# Mutational analysis of an antibody Fv designed against ribosomal protein uL6

The target is uL6, a protein of the large ribosomal subunit. The site considered here is a helical surface bordered by strands and loops, with a mixture of charged, polar and hydrophobic side chains.

Target sequence: MAYKASSIIRGMIEGVTNGFIKELNIVGVGYKAAVAGKNLNLALGFSHPVNLPIPTGITVETPKPTIIIIKGIDKEQVGQFAALIRSYKMPEPYLGKGILYKDEKIIRKAGKAAGK

Starting Fv: VH: QVQLVQSGAEVKKPGASVKVSCKASGYSITKATISWVRQAPGQGIEWMGWIKPLIGIANYAQKVQGRVTMTTDRSTSTAYMDLRSLRSDDTAVYYCARMLPEPDPEYDEEGGFDVWGQGTTVTVSS VL: DVVMTQSPLSLPVTLGQPASISCRSSQSLVHSNGNTYLNWFQQRPGQSPRRLIYKASNRDSGVPDRFSGSGSGTDFTLKISRVEAEDVGFYYCMQDLQLPYTFGGGTKVEIK

Predicted structure:
């Protein structure tokens, strides 16, 4: 199919709204993310992968296993979903492991990561 | 003022279902997480799960997984907890409680249970 | 799961005297951001719980200054400097660092 449906869908989204985007980066050996159907799967070193349903109104892309792009027309909805994803593996201060916002600065101190 | 007002007491038989409502007022329900907990007679407090109303995602405690559904209706500012296949050990007072996110996105922390509903007594007996 | 252990289970107190309640967690409650995710709740007879203390030592709005929280890592204390009649009821610690959120077993405070 020439121009694939993604080009038409992208144009429609941009034509309706400017859209809101959050980008998350995953740091850590073996940590990865993938979109599977209507779910976002996270491998974060737990005994089982985390499987999150993608909310209505949200589009998620994983251009690399370490990059999660979250898009939607509601800024607060995009923000809350991004915050939930990050909460599964908060960044470690001294090793930098975890899920970070693209522009996030890590405070250097002894501490523990938590899955809140 | 911020309030969580719950539906009234329920008496149920084993195998039935119960749906408890929690109406939020004084804030937008989409700004916070709603947790559900329960307290059996003479017992401590057990967390059952939470729902994030804006994104429609819920997380359930393992002990009730498969039997509970948490939902919201944003148009009425109401959260619901539906517990199915009731057993006598589900007899408890059920509470909803609010959890606010912290305003600092770098830390992304929620405030624990700052506002509680008045409780809903659910009695399961044959 | 993080296990929360309170002591004592029952605490008879004399009006005007201090009271102290202990809570221990099976894991550190310190987050990498430096905060400690330990809360204290009061449940008066026949009422829903009320938050007293959040983040280990911060008193919630409207809570009398006779209540204070302290502790580090895994060991926490709620103190009432001078017990009043309205302080009767159950007190619970709770961790909200990681799922599932867990409560201590409670401490019953009563006037002897």
């Amino acid at each position: 199919m020439a121009y694939k449906a993604s080009s038409i869908i992208r144009g429609m989204i941009e034509g309706v709204t400017n859209g809101f985007i959050k980008e998350l980066n995953i740091v850590g050996v073996g940590y990865k993310a993938a979109v599977a159907g209507k779910n976002l799967n996270l491998a974060l070193g737990f005994s089982h992968p985390v499987n999150l349903p993608i909310p209505t109104g949200i589009t998620v892309e994983t251009p690399k296993p370490t990059i999660i792009i979250i898009k939607g027309i509601d800024k607060e909805q995009v923000g809350q979903f991004a915050a939930l994803i990050r909460s599964y593996k908060m960044p470690e201060p001294y090793l930098g492991k975890g899920i970070l916002y693209k522009d996030e600065k890590i405070i250097r101190k002894a501490g523990k990561a938590a899955g809140k | 003022q911020v309030q969580l007002v719950q539906s009234g007491a329920e008496v149920k038989k084993p195998g039935a279902s119960v749906k408890v409502s929690c109406k939020a007022s004084g804030y937008s329900i989409t700004k916070a997480t709603i947790s559900w907990v329960r307290q059996a007679p003479g017992q401590g407090i057990e967390w059952m799960g939470w729902i994030k109303p804006l994104i429609g995602i819920a997380n359930y405690a393992q002990k009730v997984q498969g039997r509970v559904t948490m939902t919201t209706d944003r148009s009425t500012s109401t959260a619901y907890m539906d517990l199915r296949s009731l057993r006598s050990d589900d007899t408890a007072v059920y509470y909803c409680a609010r959890m606010l996110p912290e305003p600092d996105p770098e830390y992304d922390e929620e405030g624990g249970f700052d506002v509680w509903g008045q409780g809903t007594t659910v009695t399961v007996s044959s | 799961d993080v296990v929360m252990t309170q002591s004592p289970l029952s605490l008879p107190v004399t009006l005007g005297q201090p009271a102290s309640i202990s809570c221990r967690s099976s894991q550190s409650l310190v987050h990498s951001n430096g905060n400690t995710y330990l809360n204290w709740f009061q449940q008066r007879p026949g009422q829903s719980p009320r938050r007293l203390i959040y983040k280990a030592s911060n008193r919630d709005s409207g809570v009398p200054d006779r209540f204070s929280g302290s502790g580090s890592g895994t060991d926490f204390t709620l103190k009432i400097s001078r017990v009043e009649a309205e302080d009767v009821g159950f007190y619970y610690c709770m961790q909200d660092l990681q799922l599932p959120y867990t409560f201590g077993g409670g401490t019953k405070v009563e006037i002897k």

All structures and binding outcomes described here are computed predictions, not measurements. Residues are numbered sequentially along each chain, without an antibody numbering scheme. Each variant is built on, and compared with, the best design so far, called the template.

## 1. Heavy-chain L54P

In summary, L54P is a predicted setback. Proline shortens this CDR-H2 side chain and constrains the backbone, but neither the starting Fv nor the variant is placed reliably on the target, so contacts cannot explain the result.

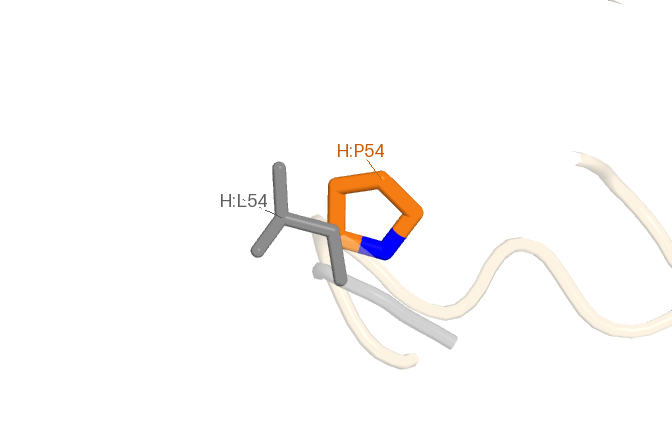
Heavy-chain L54P is shown with the old binder laid onto the new pose, the old side chain gray and the new orange; target residues, blue in other close-ups, are too distant to draw. Here and below, any dashes link polar atoms that lie close in one sampled model; the description keeps to bonds found in a majority of the models.

## 2. Heavy-chain I55T

Relative to the template, I55T is predicted to disfavor complex formation. Threonine keeps the branched shape of this CDR-H2 residue while making it smaller and more polar. The binding mode remains uncertain, and no particular contact can be blamed.

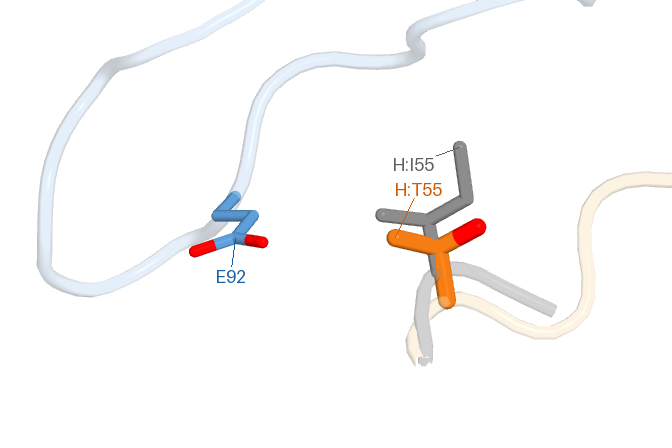
Heavy-chain I55T is shown near target Glu92, with the old binder laid onto the new pose.

## 3. Heavy-chain I55V

Variant I55V is modelled as affinity-lowering. Valine remains hydrophobic but is one carbon shorter than isoleucine. There is again no dependable interface to interpret, and the starting Fv stays the template.

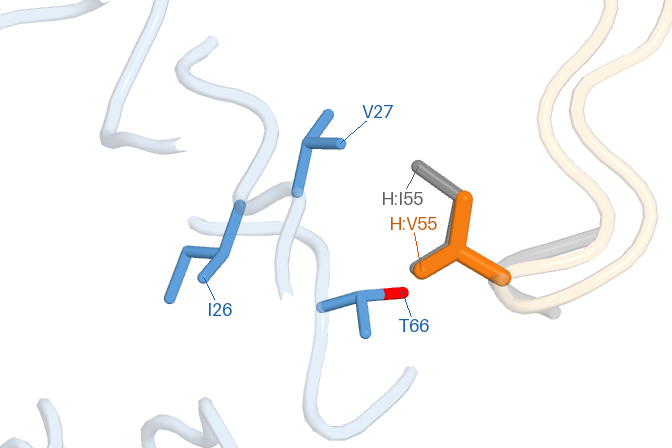
Heavy-chain I55V is shown with target Ile26, Val27 and Thr66, with the old binder laid onto the new pose.

## 4. Heavy-chain P101I

The P101I change seems to help predicted binding greatly. The Fv now adopts a well-defined position, in which Ile101 of CDR-H3 rests against target Gln80.

Although glutamine ends in a polar amide, its methylene groups offer a surface for an aliphatic side chain. Removing proline also frees the backbone, so the gain may come from packing, from a better loop conformation, or from both. P101I is carried forward.

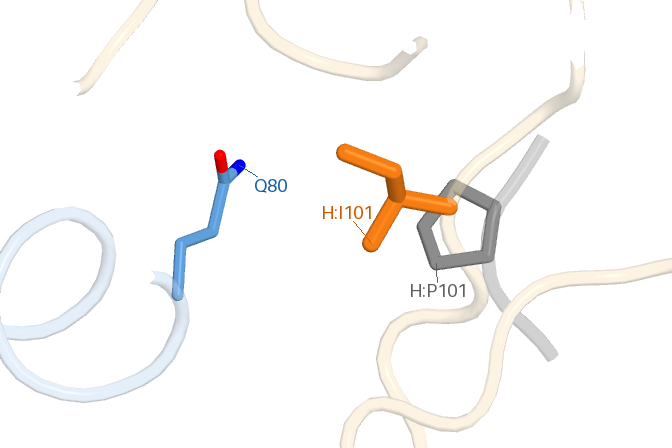
Heavy-chain P101I is shown with target Gln80.

## 5. Heavy-chain I55V and light-chain N35D

The likely effect of I55V with N35D is that predicted binding gets much weaker. In the template, heavy-chain Ile55 sits among target Pro55, Gln77, Gln80, Phe81 and Leu84, whereas light-chain Asn35 in CDR-L1 makes no lasting contact. The variant has no reliable placement.

Valine may underfill this largely hydrophobic patch, which agrees with its earlier setback, but the added light-chain charge could also contribute. Neither mutation is kept.

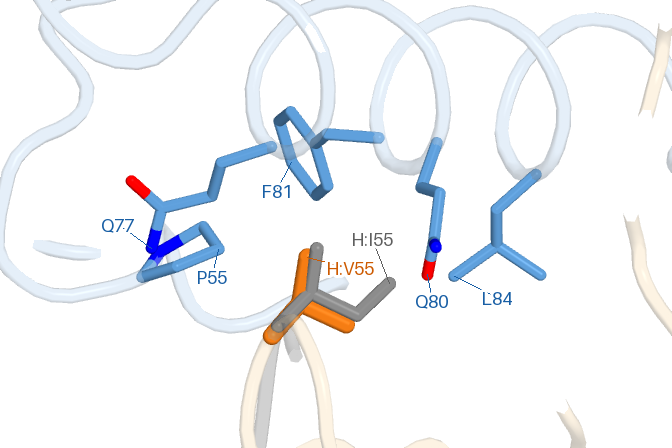
Heavy-chain I55V is laid onto the template's pose beside target Pro55, Gln77, Gln80, Phe81 and Leu84.

## 6. Heavy-chain A32G and light-chain S32G

Taken together, A32G and S32G are a predicted improvement. Heavy-chain position 32 in CDR-H1 has no persistent target contact before or after. Light-chain Ser32 in CDR-L1 hydrogen-bonds to the backbone of target Pro91 and lies against Pro93, and glycine gives up both interactions.

The contacts therefore do not explain the gain. Glycine may let either loop settle more comfortably, but neither mutation is tested alone. Both enter the template.

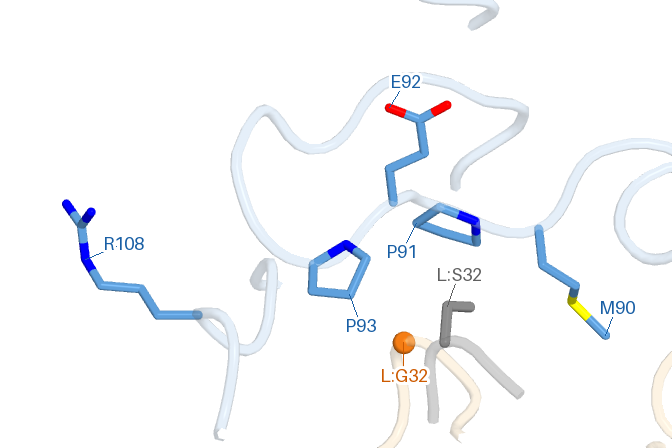
Light-chain S32G is shown with target Met90, Pro91, Glu92, Pro93 and Arg108.

## 7. Heavy-chain K31S

Relative to the template, K31S is predicted to disfavor complex formation strongly. Lys31 in CDR-H1 forms a salt bridge with target Glu76. Serine has neither the charge nor the reach to replace it, and the variant loses its defined binding mode. The ion pair probably helps orient the Fv, and the lysine is retained.

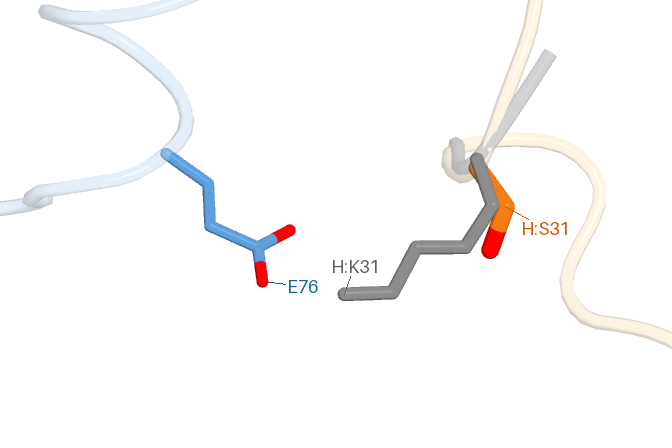
Heavy-chain K31S is laid onto the template's pose beside target Glu76.

## 8. Heavy-chain K31I and D104V

The K31I and D104V variant is modelled as sharply affinity-lowering. It removes the bridge to target Glu76 together with CDR-H3 Asp104, which both lies against target Lys75 and pairs with its charge. No convincing complex remains.

Hydrophobic side chains cannot complement these adjacent, oppositely charged target residues. Since losing heavy-chain Lys31 is already very damaging, the separate cost of D104V is unknown. The template is unchanged.

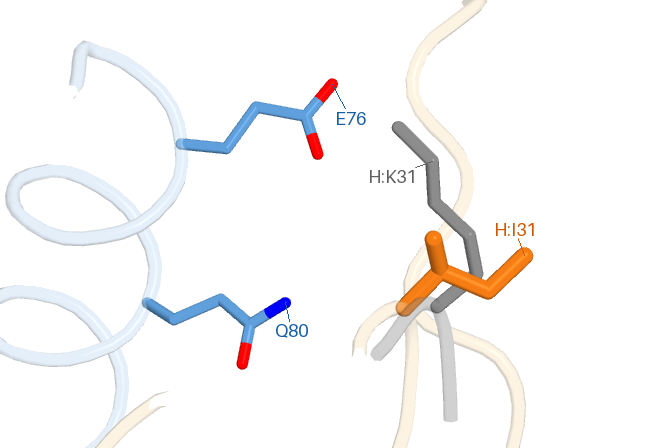
Heavy-chain K31I is laid onto the template's pose beside target Glu76 and Gln80.

## 9. Heavy-chain I55L

The I55L change seems to help predicted binding. Leucine meets the same target residues as isoleucine: Pro55, Gln77, Gln80, Phe81 and Leu84.

Because the partners are unchanged, the gain plausibly reflects shape. Leucine preserves the hydrophobic volume that valine and threonine reduce, but branches farther from the backbone, which may suit the patch better. I55L is carried forward.

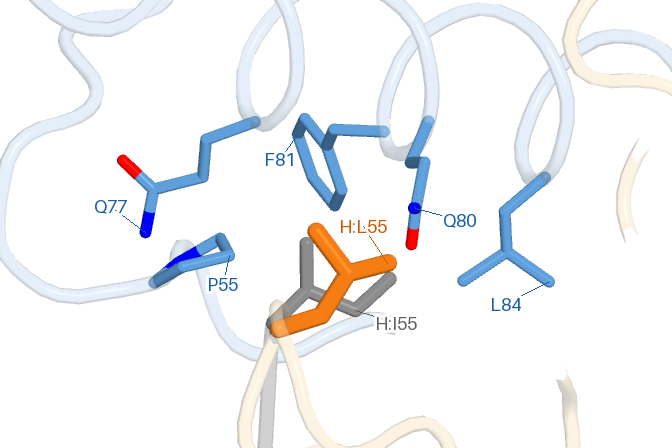
Heavy-chain I55L is shown with target Pro55, Gln77, Gln80, Phe81 and Leu84.

## 10. Heavy-chain L54E

The expected effect of L54E is that binding gets much weaker. Heavy-chain Leu54 lies across target Glu76, Gln77 and Gln80, and with glutamate the Fv is no longer placed reliably.

A carboxylate here would be costly to shield from water and could repel target Glu76. Polar neighbors thus need not call for a polar partner, and the leucine stays.

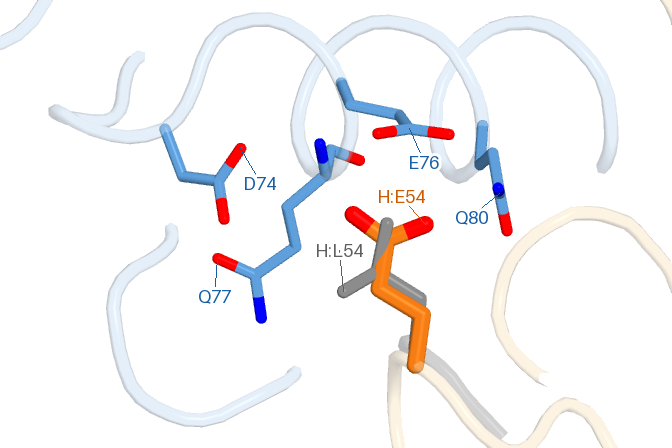
Heavy-chain L54E is laid onto the template's pose beside target Asp74, Glu76, Gln77 and Gln80.

## 11. Heavy-chain L55F and light-chain G32Y

In summary, L55F with G32Y is a large predicted setback. Heavy-chain Leu55 occupies the patch around target Phe81 and Leu84, while light-chain Gly32 only grazes target Pro91 and Pro93 in the current template. With both made aromatic, the binding mode becomes uncertain.

Either ring could crowd the interface, and their effects cannot be separated. Both mutations are discarded.

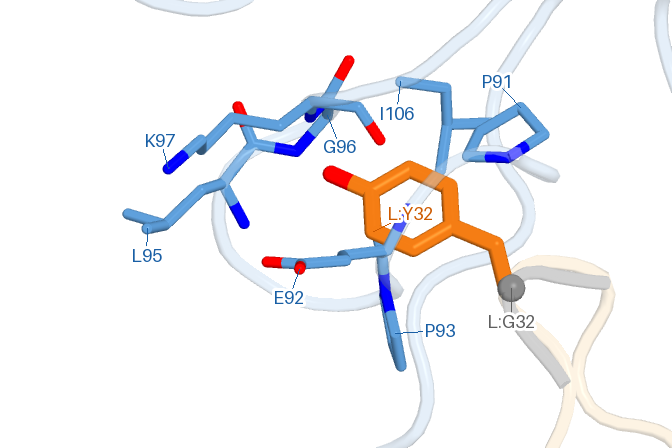
Light-chain G32Y is laid onto the template's pose among target residues including Pro91, Glu92, Pro93 and Leu95.

## 12. Heavy-chain Y107D

Relative to the template, Y107D is predicted to disfavor complex formation. Tyr107 in CDR-H3 covers target Glu76, Gly79 and Gln80, whereas aspartate finds no stable partner. The Fv shifts, and the salt bridge from heavy-chain Asp104 to target Lys75 breaks.

Target Gly79, having no side chain, probably leaves a flat stretch of helix that suits an aromatic ring. The tyrosine is retained.

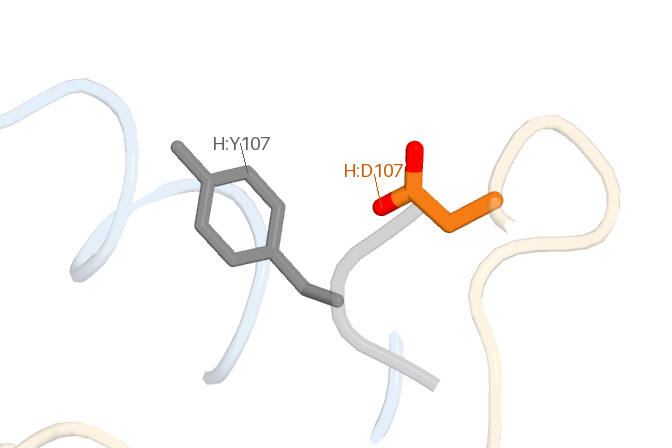
Heavy-chain Y107D is shown with the old binder laid onto the new pose and no target residue near enough to draw.

## 13. Heavy-chain L54F

Variant L54F is modelled as strongly affinity-lowering. The leucine's packing against target Glu76, Gln77 and Gln80 gives way to a poorly defined complex.

Hydrophobicity alone appears insufficient here. Since proline and glutamate also fare worse, the position seems to prefer the size and flexible aliphatic shape of leucine, which remains in the template.

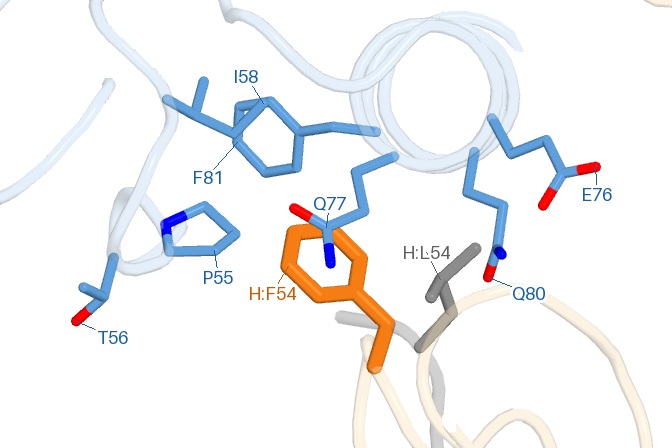
Heavy-chain L54F is shown among target residues including Pro55, Glu76, Gln77, Gln80 and Phe81.

## 14. Heavy-chain T30L and P105L

The T30L and P105L changes seem to hurt predicted binding badly. In the template, CDR-H1 Thr30 hydrogen-bonds through its backbone to target Gln80, and CDR-H3 Pro105 just brushes target Lys22. Neither leucine holds a contact. The Fv moves, losing the packing of heavy-chain Lys31 against target Glu76 and the bridge from heavy-chain Asp104 to target Lys75.

A backbone hydrogen bond needs no particular side chain, so its loss suggests altered loop shape or placement. Either mutation could be responsible, and neither is kept.

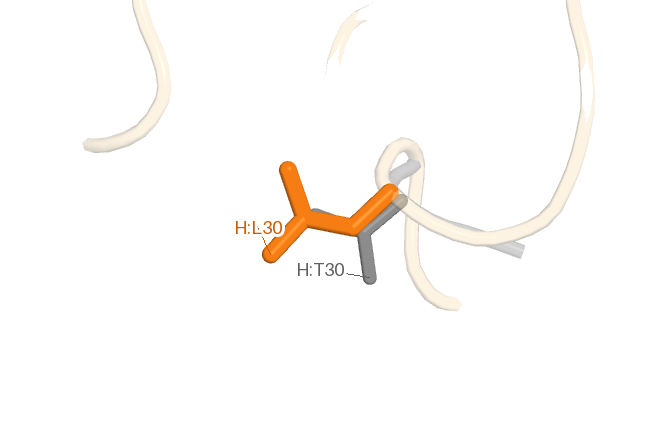
Heavy-chain T30L is shown with the old binder laid onto the new pose and no target residue within drawing distance.

## 15. Heavy-chain Y107Q and light-chain H31W

The expected effect of Y107Q with H31W is that binding gets much weaker. Heavy-chain Gln107 loses the tyrosine's hold on the helix. In CDR-L1, His31 rests against target Met90, and tryptophan also reaches target Arg86.

As the Fv repositions, heavy-chain Pro103 and Pro105 meet target Gly79 and Tyr101, respectively, and light-chain Gly32 forms a backbone-to-backbone hydrogen bond with target Ile107. However, heavy-chain Ile57 leaves target Pro55, and the bridge to target Lys75 breaks. The new contacts apparently do not offset these losses, and the template stands.

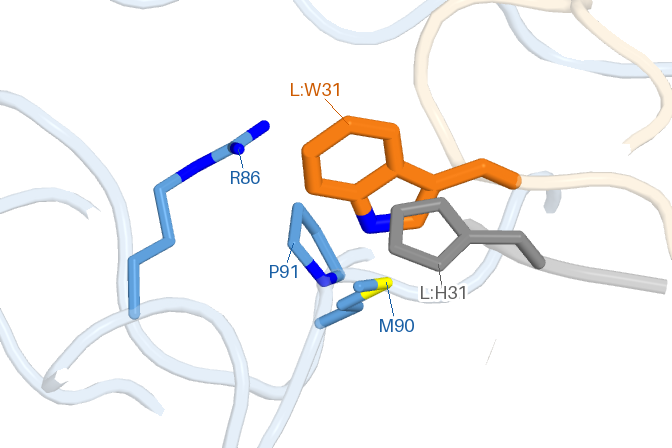
Light-chain H31W is shown with target Arg86, Met90 and Pro91.

## 16. Heavy-chain Y107S

In summary, Y107S is a large predicted setback. Serine keeps none of the ring's contacts, and the Fv shifts. Light-chain His31 gains a hydrogen bond to target Arg86, and light-chain Gly32 pairs with the backbone of target Ile107. Heavy-chain Ile57 and Asp104 again lose target Pro55 and Lys75, respectively.

This resembles the preceding variant without any light-chain mutation, suggesting that losing the tyrosine is enough to displace the Fv. Y107S is not kept.

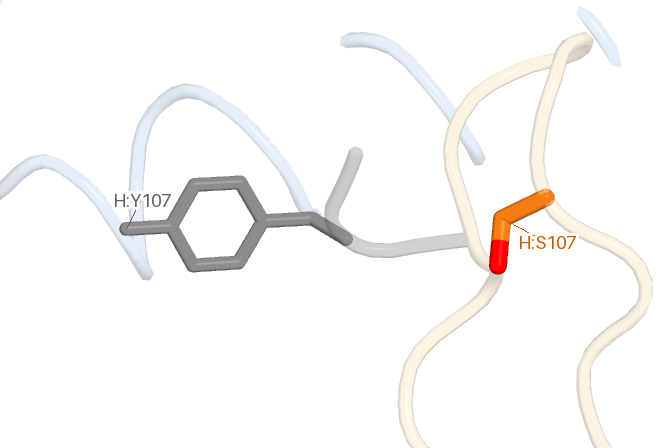
Heavy-chain Y107S is shown with the old binder laid onto the new pose and no target residue close enough to appear.

## What the predictions favor

The best design combines heavy-chain A32G, I55L and P101I with light-chain S32G. It is predicted to bind far better than the starting Fv, through a confidently modelled interface.

Final Fv: VH: QVQLVQSGAEVKKPGASVKVSCKASGYSITKGTISWVRQAPGQGIEWMGWIKPLLGIANYAQKVQGRVTMTTDRSTSTAYMDLRSLRSDDTAVYYCARMLIEPDPEYDEEGGFDVWGQGTTVTVSS VL: DVVMTQSPLSLPVTLGQPASISCRSSQSLVHGNGNTYLNWFQQRPGQSPRRLIYKASNRDSGVPDRFSGSGSGTDFTLKISRVEAEDVGFYYCMQDLQLPYTFGGGTKVEIK

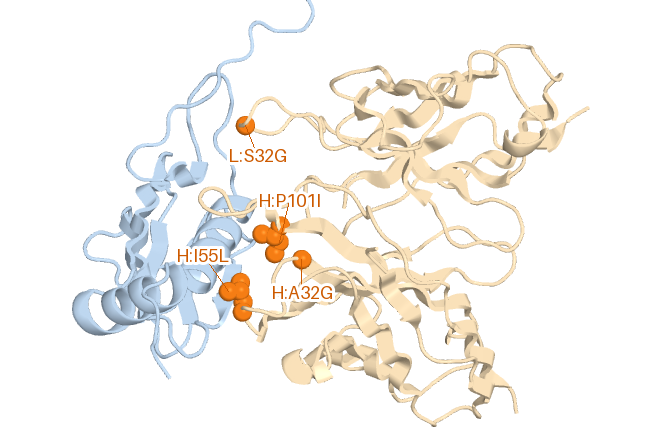
The final complex is shown with the target pale blue, the binder pale orange and the side chains that differ from the start as orange spheres.

The predictions favor a heavy-chain grip on the target helix around Gln80. Medium-sized aliphatic residues suit its center: heavy-chain Leu54 and Ile101 against Gln80, and heavy-chain Leu55 in the patch formed by target Pro55, Phe81 and Leu84. Heavy-chain Tyr107 supplies a ring over target Gly79. Complementary charges flank this core, with heavy-chain Lys31 facing target Glu76 and, on less direct evidence, heavy-chain Asp104 facing target Lys75.

Other modelled contacts are never tested individually. Heavy-chain Trp50, Lys52 and Ile57 gather around target Leu84, and heavy-chain Asp108 pairs with target Arg86. The backbones of heavy-chain Thr30 and Glu106 hydrogen-bond to target Gln80 and Tyr101, respectively, while light-chain His31 rests on target Met90. Glycines at position 32 of both chains are favored as a pair.

In the heavy chain, the predictions argue against shortening residue 55, placing proline, an acid or an aromatic ring at 54, removing the positive charge at 31, or exchanging Tyr107 for a smaller polar residue, even when new contacts appear elsewhere.